# Mutations in a minibinder against Staphylococcus aureus SAS1032

The binder covers a surface of the Staphylococcus aureus UPF0223 protein SAS1032 formed by its N-terminal loop and the adjoining helix. Nonpolar side chains line the middle of this patch, with polar and mostly acidic ones around the rim.

Target sequence: MEYEYPIDLDWSNEEMISVINFFNHVEKYYESGVTAGDFMGAYKRFKEIVPAKAEEKQIFNTFEKSSGYNSYKAVQDVKTHSEEQRVTAKK

Starting binder, 72 residues: SLEALKAELAALIREQAKYNPRFAEVLVQILERYIKRTGSEEIATMMVISLAKDAVPFYKAEAEKKAKKKNQ

Predicted starting complex, target first:
């Protein structure tokens, strides 16, 4: 693996898969683009698992340090689009 | 037996790699973390097998969606 995902061993199988799936959408946002609805659906599930903003920030920072992808910026950009729109990271 | 469990996990990891190689690497790496937490390679291997069995159908479905969309 070129980089690490932030993983909590206390998560259930479904929670772990869901969190990693969210980061797969962040990867797509930077690499090829995502449908806004798909991205926000994955983020909604992530927020159900990680509701605290402080913990979310730590997890996003850990992933950015490892991957170079800014998950916070991705979420903020995608939020401004309708669910049918395809969104790709701006250079 | 532990030997049989390790063989089952290896097969699941190979199957997972067909659909999402990044998650297959997660399965390899997380085994050591479960061993440290539980103190038992047998229990840890069973936990990772459980995770892999949940993950393979999820990523198989994702790969099939991408293949269908590529044909459009």
């Amino acid at each position: 693996m070129e980089y690490e995902y932030p993983i909590d061993l206390d998560w259930s199988n479904e929670e772990m898969i869901s969190v990693i799936n969210f980061f797969n959408h962040v990867e797509k946002y930077y690499e090829s683009g995502v449908t806004a609805g798909d991205f926000m659906g994955a983020y909604k599930r992530f927020k159900e698992i990680v509701p605290a903003k402080a913990e979310e920030k730590q997890i996003f920072n850990t992933f950015e340090k490892s991957s170079g992808y800014n998950s916070y910026k991705a979420v903020q950009d995608v939020k401004t689009h309708s669910e049918e729109q395809r969104v790709t990271a701006k250079k | 037996s532990l030997e049989a469990l390790k063989a089952e996990l290896a097969a699941l990891i190979r199957e997972q790699a067909k659909y999402n190689p990044r998650f297959a690497e997660v399965l390899v790496q997380i085994l050591e973390r479960y061993i440290k937490r539980t103190g038992s390679e047998e229990i840890a291997t069973m936990m990772v097998i459980s995770l892999a069995k949940d993950a393979v159908p999820f990523y198989k479905a994702e790969a099939e969606k991408k293949a269908k969309k590529k044909n459009q």

The binder's second helix lies along target Tyr5, Leu9 and Ile20, and its third crosses target Asn13, Met16 and Ile17. All structures and outcomes here are computed, with no binding measurement behind them. Each mutant of the binder is made from, and compared with, the best design so far, called the reference.

1. Tyr34Ser in helix 2 and Leu51Val in helix 3 together leave predicted affinity about the same. Ser34 only grazes target Leu9, against which the tyrosine rests. Val51 still meets target Asn13 but falls short of Met16 and Ile17. New hydrogen bonds from binder Gln29 to the target backbone may offset these losses. The start remains the reference.

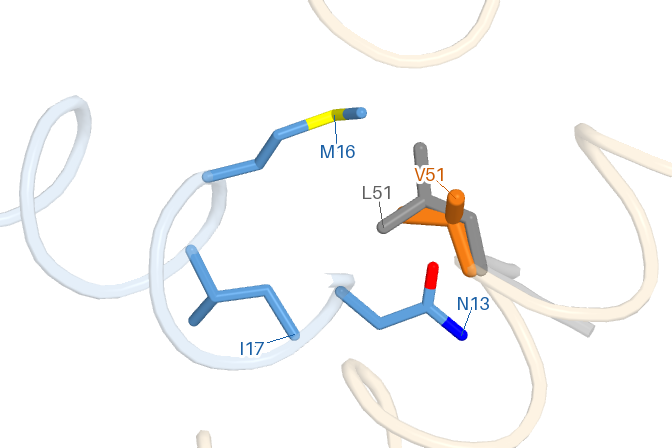
Leu51Val beside target Asn13, Met16 and Ile17, with the old side chain gray, the new one orange and target residues blue. Here and below, any dashes link polar atoms that lie close in one sampled model; some don't hold up in repeat predictions, and the text doesn't count them.

2. Phe23Met with Tyr34Gln, both in helix 2, comes out ahead in the prediction and becomes the reference. Met23 keeps the phenylalanine's contact with target Ile20 but not Ile17, while Gln34 still lies against target Leu9. Binder Gln29 gains a hydrogen bond to the backbone of target Tyr3. Neither aromatic ring seems essential, though the gain cannot be assigned to either mutation alone.

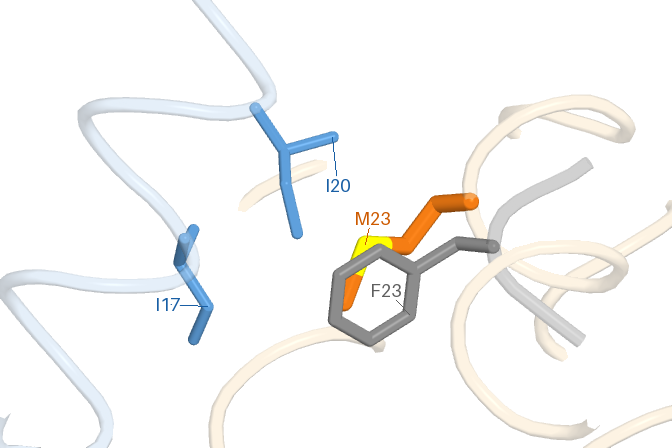
Phe23Met with target Ile17 and Ile20.

3. Arg33Val, in helix 2, is strongly disfavored by the calculation and is dropped. The arginine hydrogen-bonds to the backbone of target Ile7 and leans on Leu9. Valine loses that bond and hardly reaches the leucine, suggesting that it is too short to hold this loop.

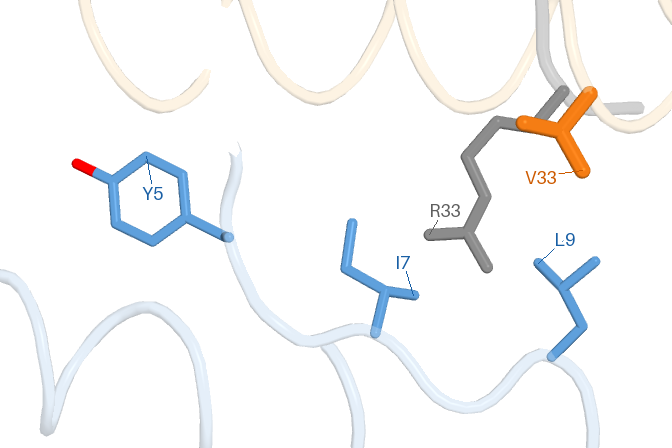
Arg33Val with target Tyr5, Ile7 and Leu9.

4. Lys69Glu, near the end of helix 3, makes little difference to the prediction, so lysine stays. A salt bridge with target Asp38 gives way to two neighboring negative charges. That would ordinarily be unfavorable, but water may screen charges at this edge of the interface.

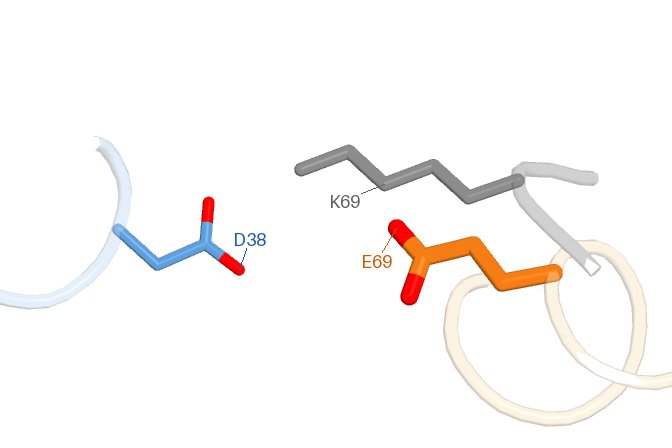
Lys69Glu with target Asp38.

5. Arg33Met probably lowers predicted affinity and is not kept. Methionine reaches target Ile7 and Leu9 but cannot donate arginine's hydrogen bond to the backbone. Binder Arg22 also loses its salt bridges to target Glu27 and Glu31, so any penalty need not be local.

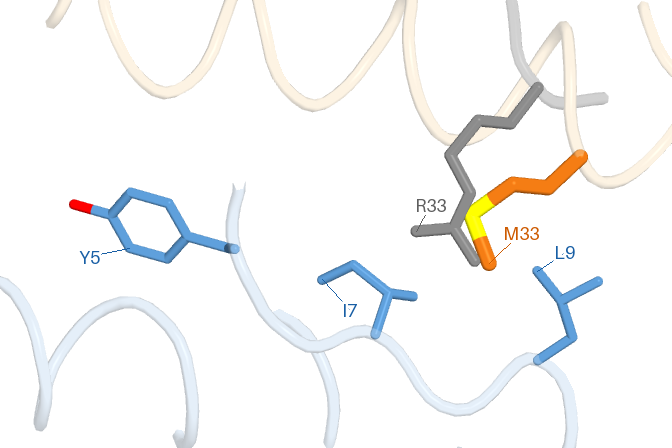
Arg33Met with target Tyr5, Ile7 and Leu9.

6. Arg33Leu is predicted to impair binding, and the reference stands. Leucine likewise sits against target Ile7 and Leu9 without the backbone hydrogen bond. Hydrogen bonds from binder Gln29 to target Tyr3 and from the backbone of binder Ser50 to target Asn13 also disappear, which may contribute.

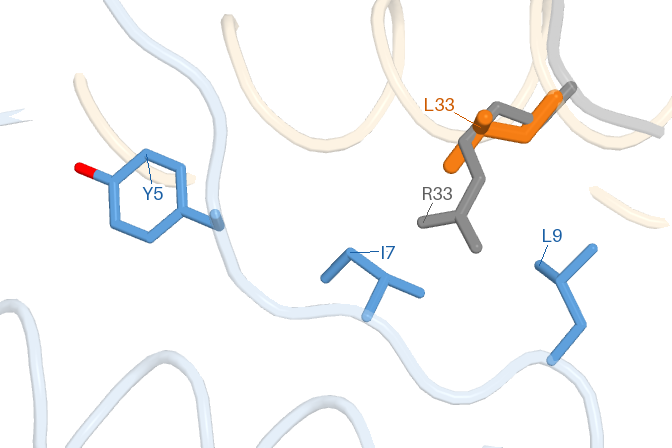
Arg33Leu with target Tyr5, Ile7 and Leu9.

7. Arg22Ser, at the start of helix 2, comes out behind in the prediction and is discarded. Arginine forms salt bridges with target Glu27 and Glu31 and a hydrogen bond with Tyr3, whereas serine merely brushes the surface. This acidic patch appears to suit a long, positively charged side chain.

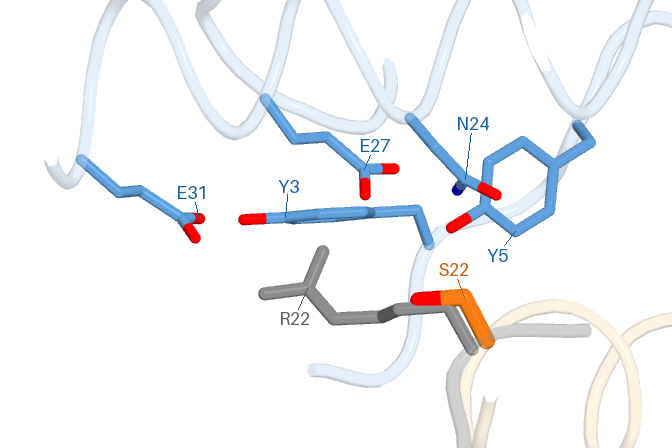
Arg22Ser with target Tyr3, Tyr5, Asn24, Glu27 and Glu31.

8. With Glu25Arg in helix 2, predicted affinity is slightly higher, and this mutant becomes the reference. The glutamate scarcely meets target Glu2, while arginine lies alongside it and forms a salt bridge. Complementing the target's acidic N-terminus plausibly accounts for the small gain.

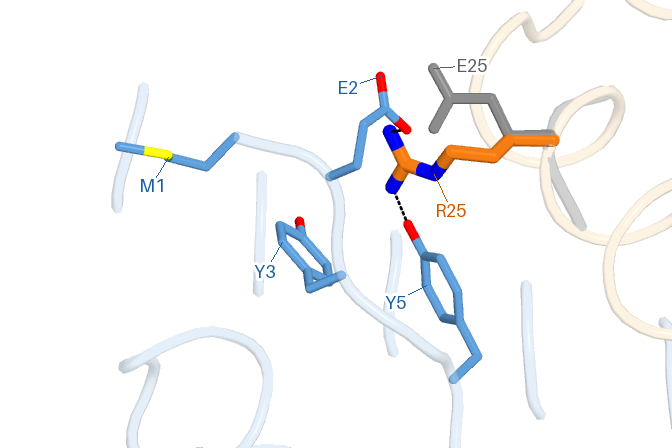
Glu25Arg with target Met1, Glu2, Tyr3 and Tyr5.

9. Val26Ser in helix 2, combined with Leu51Tyr, is expected to reduce affinity, and neither is retained. Ser26 keeps valine's contact with target Tyr5 but loses Ile20. Tyr51, like leucine, covers target Asn13, Met16 and Ile17. Both bring a hydroxyl toward nonpolar surface and tyrosine adds bulk, so either could be responsible.

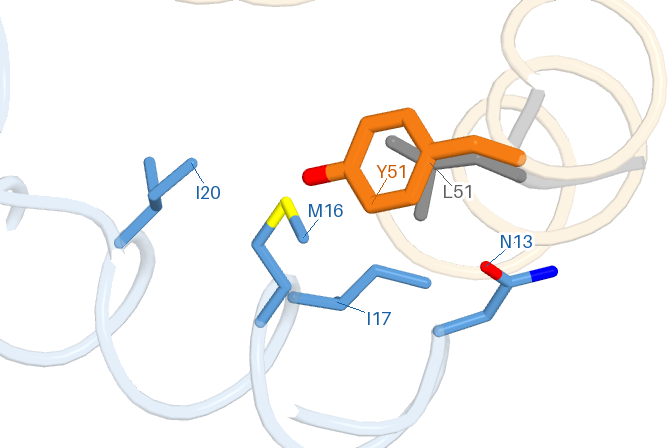
Leu51Tyr with target Asn13, Met16, Ile17 and Ile20.

10. Thr38Ser, in helix 2, comes out level in the prediction, leaving the reference unchanged. Neither side chain makes lasting contact with the target, so removing a methyl group takes nothing directly from the interface.

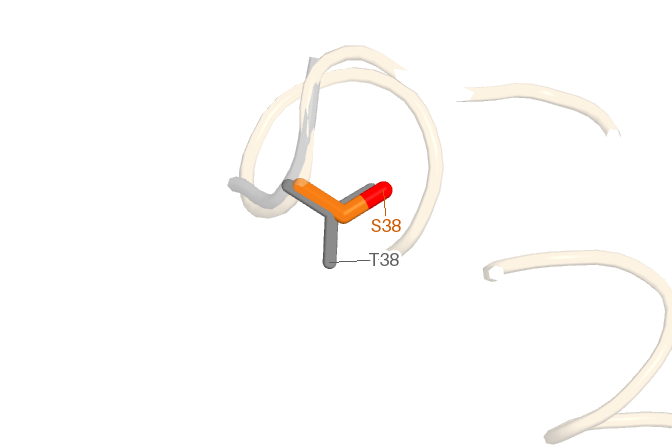
Thr38Ser, with no target residue near enough to draw.

11. The calculation slightly favors Lys65Arg, in helix 3, and it is carried forward. Neither lysine nor arginine engages the target consistently in this comparison, so the contacts do not explain the gain.

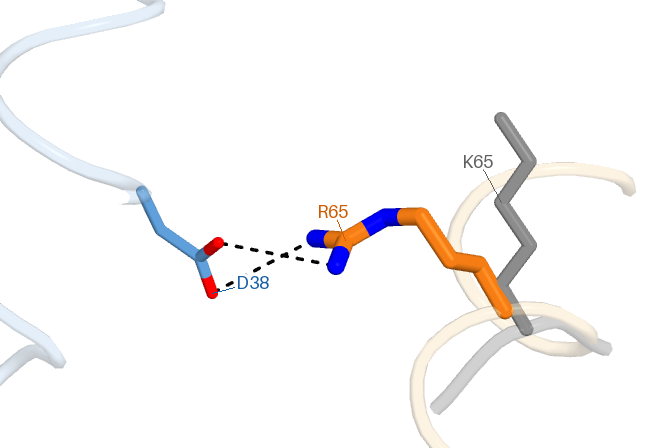
Lys65Arg with target Asp38.

12. Arg33Leu, now made alongside Arg25 and Arg65, comes out slightly ahead in the prediction and joins the reference. Leucine again gives up the backbone hydrogen bond and rests on target Ile7 and Leu9. This time binder Gln29 shifts its hydrogen bond from the backbone of target Tyr3 to that of Tyr5, and binder Ile30 reaches target Ile7. These adjustments may explain the contrast with mutant 6, a reminder that a mutation's effect can depend on the surrounding sequence.

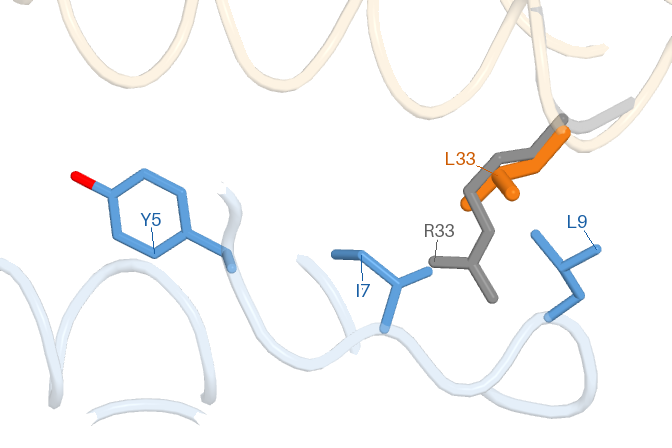
Arg33Leu with target Tyr5, Ile7 and Leu9.

13. Lys69Arg has no appreciable effect on predicted binding and is not adopted. Arginine forms a salt bridge with target Asp38, which the lysine only skims in this reference. Together with mutant 4, this suggests that the pairing is worth little.

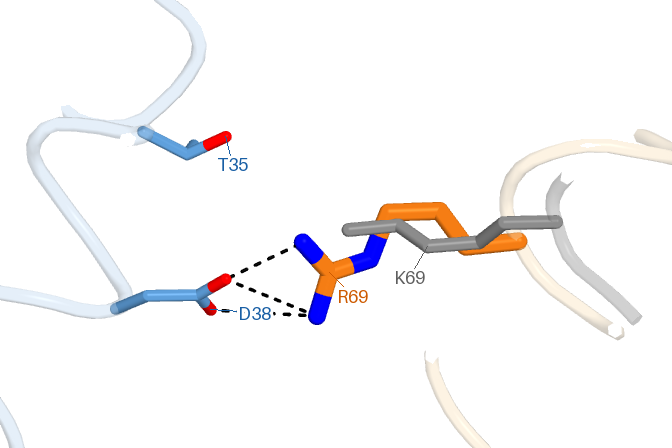
Lys69Arg with target Thr35 and Asp38.

14. Predicted affinity holds steady with Asp54Arg in helix 3, so aspartate stays. The aspartate touches and hydrogen-bonds to target Asn13, while arginine instead forms a salt bridge with target Glu14. One polar interaction apparently substitutes for the other.

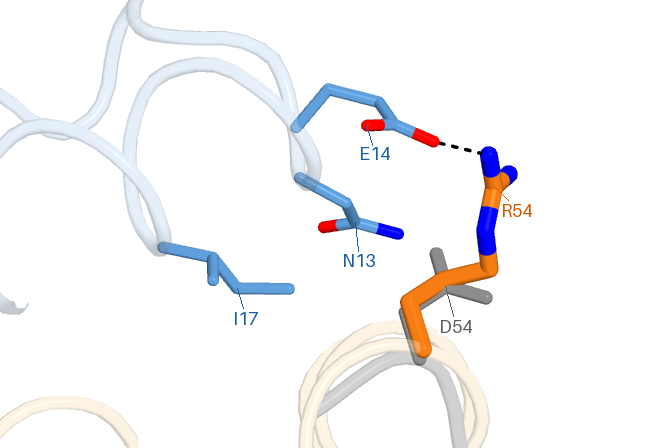
Asp54Arg with target Asn13, Glu14 and Ile17.

15. Leu31Asn in helix 2, paired with Lys69Arg, is neither favored nor disfavored by the calculation, and both are left behind. Binder position 31 has no persistent target contact before or after. Arg69 again bridges to target Asp38 without evident benefit.

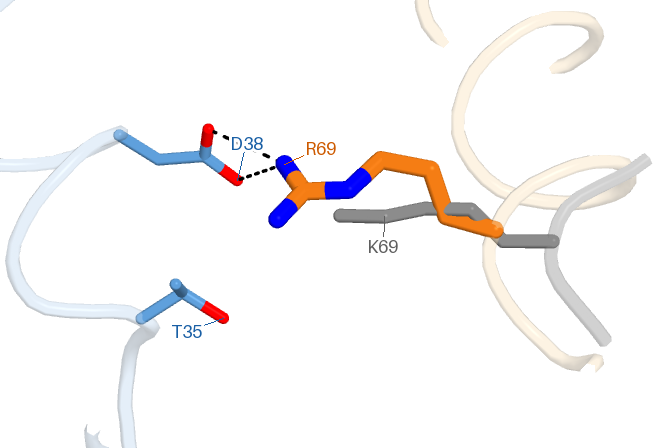
Lys69Arg with target Thr35 and Asp38.

16. Val26Ala is predicted to improve binding and gives the next reference. Alanine preserves valine's contacts with target Tyr5 and Ile20, unlike the serine of mutant 9, and binder Arg37 gains a hydrogen bond to the backbone of target Leu9. Being small, nonpolar and a better helix former than valine or serine, alanine may help helix 2 settle against the target.

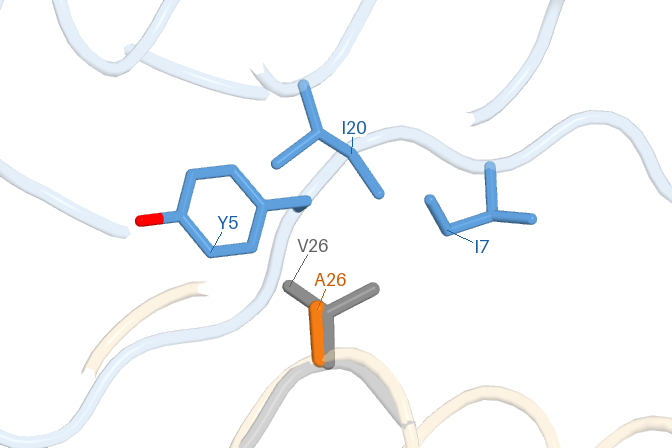
Val26Ala with target Tyr5, Ile7 and Ile20.

17. With Leu51Gln, predicted affinity is far lower, so leucine remains. Glutamine still meets target Asn13 and Met16 but loses Ile17, and hydrogen bonds from binder Arg37 and Tyr59 to the target disappear. Valine also loses target Ile17 in mutant 1, a double mutant with no net penalty. The likelier problem is therefore a polar amide shielded from water against nonpolar surface.

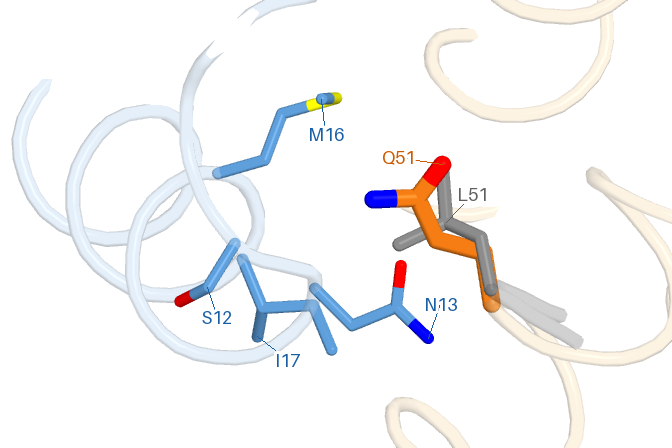
Leu51Gln with target Ser12, Asn13, Met16 and Ile17.

18. Asn20Glu, in the loop before helix 2, and Thr45Val, in helix 3, are together expected to enhance affinity, and both are kept. Asn20 hydrogen-bonds to target Asn24, whereas Glu20 rests against it and forms a salt bridge with target Lys28. Binder position 45 makes no stable target contact in either form. The new charge pair is a plausible cause, but valine could also help through the binder's own fold.

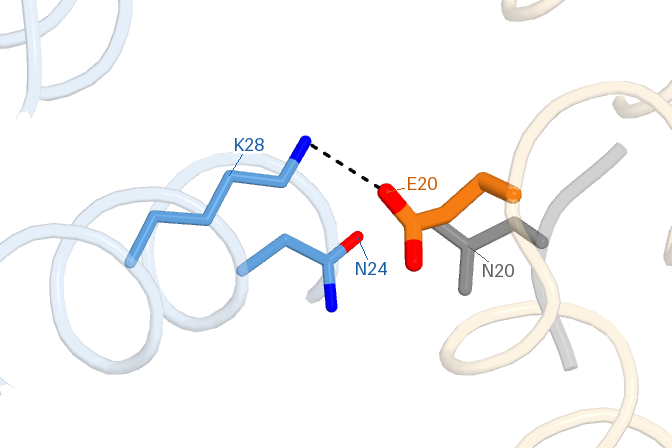
Asn20Glu with target Asn24 and Lys28.

The best design overall is mutant 18, which carries Asn20Glu, Phe23Met, Glu25Arg, Val26Ala, Arg33Leu, Tyr34Gln, Thr45Val and Lys65Arg. It comes out far ahead of the start in the prediction, and its interface is modelled with confidence.

Final binder: SLEALKAELAALIREQAKYEPRMARALVQILELQIKRTGSEEIAVMMVISLAKDAVPFYKAEAERKAKKKNQ

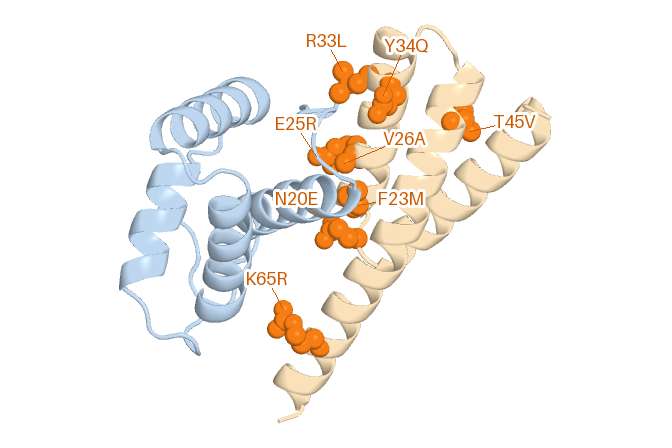
The final complex, with the target pale blue, the binder pale orange and side chains that differ from the start as orange spheres.

The predictions favor a binder that covers the target's nonpolar strip, from Tyr5, Ile7 and Leu9 to Met16, Ile17 and Ile20, with nonpolar side chains of suitable size. That means leucine at binder position 51 and alanine at 26, with methionine accommodated at 23. Position 33 appears to need enough length to reach target Ile7, and whether arginine or leucine is preferred depends on the rest of the binder.

At the rim, the calculation favors binder Arg22 facing target Glu27 and Glu31 and, more modestly, binder Arg25 facing target Glu2. Binder Glu20 opposite target Lys28 is favored as part of a double mutation. Changes of charge at binder positions 54 and 69 matter little. The choices to avoid are glutamine at 51, valine at 33, serine at 22, and serine at 26 combined with tyrosine at 51.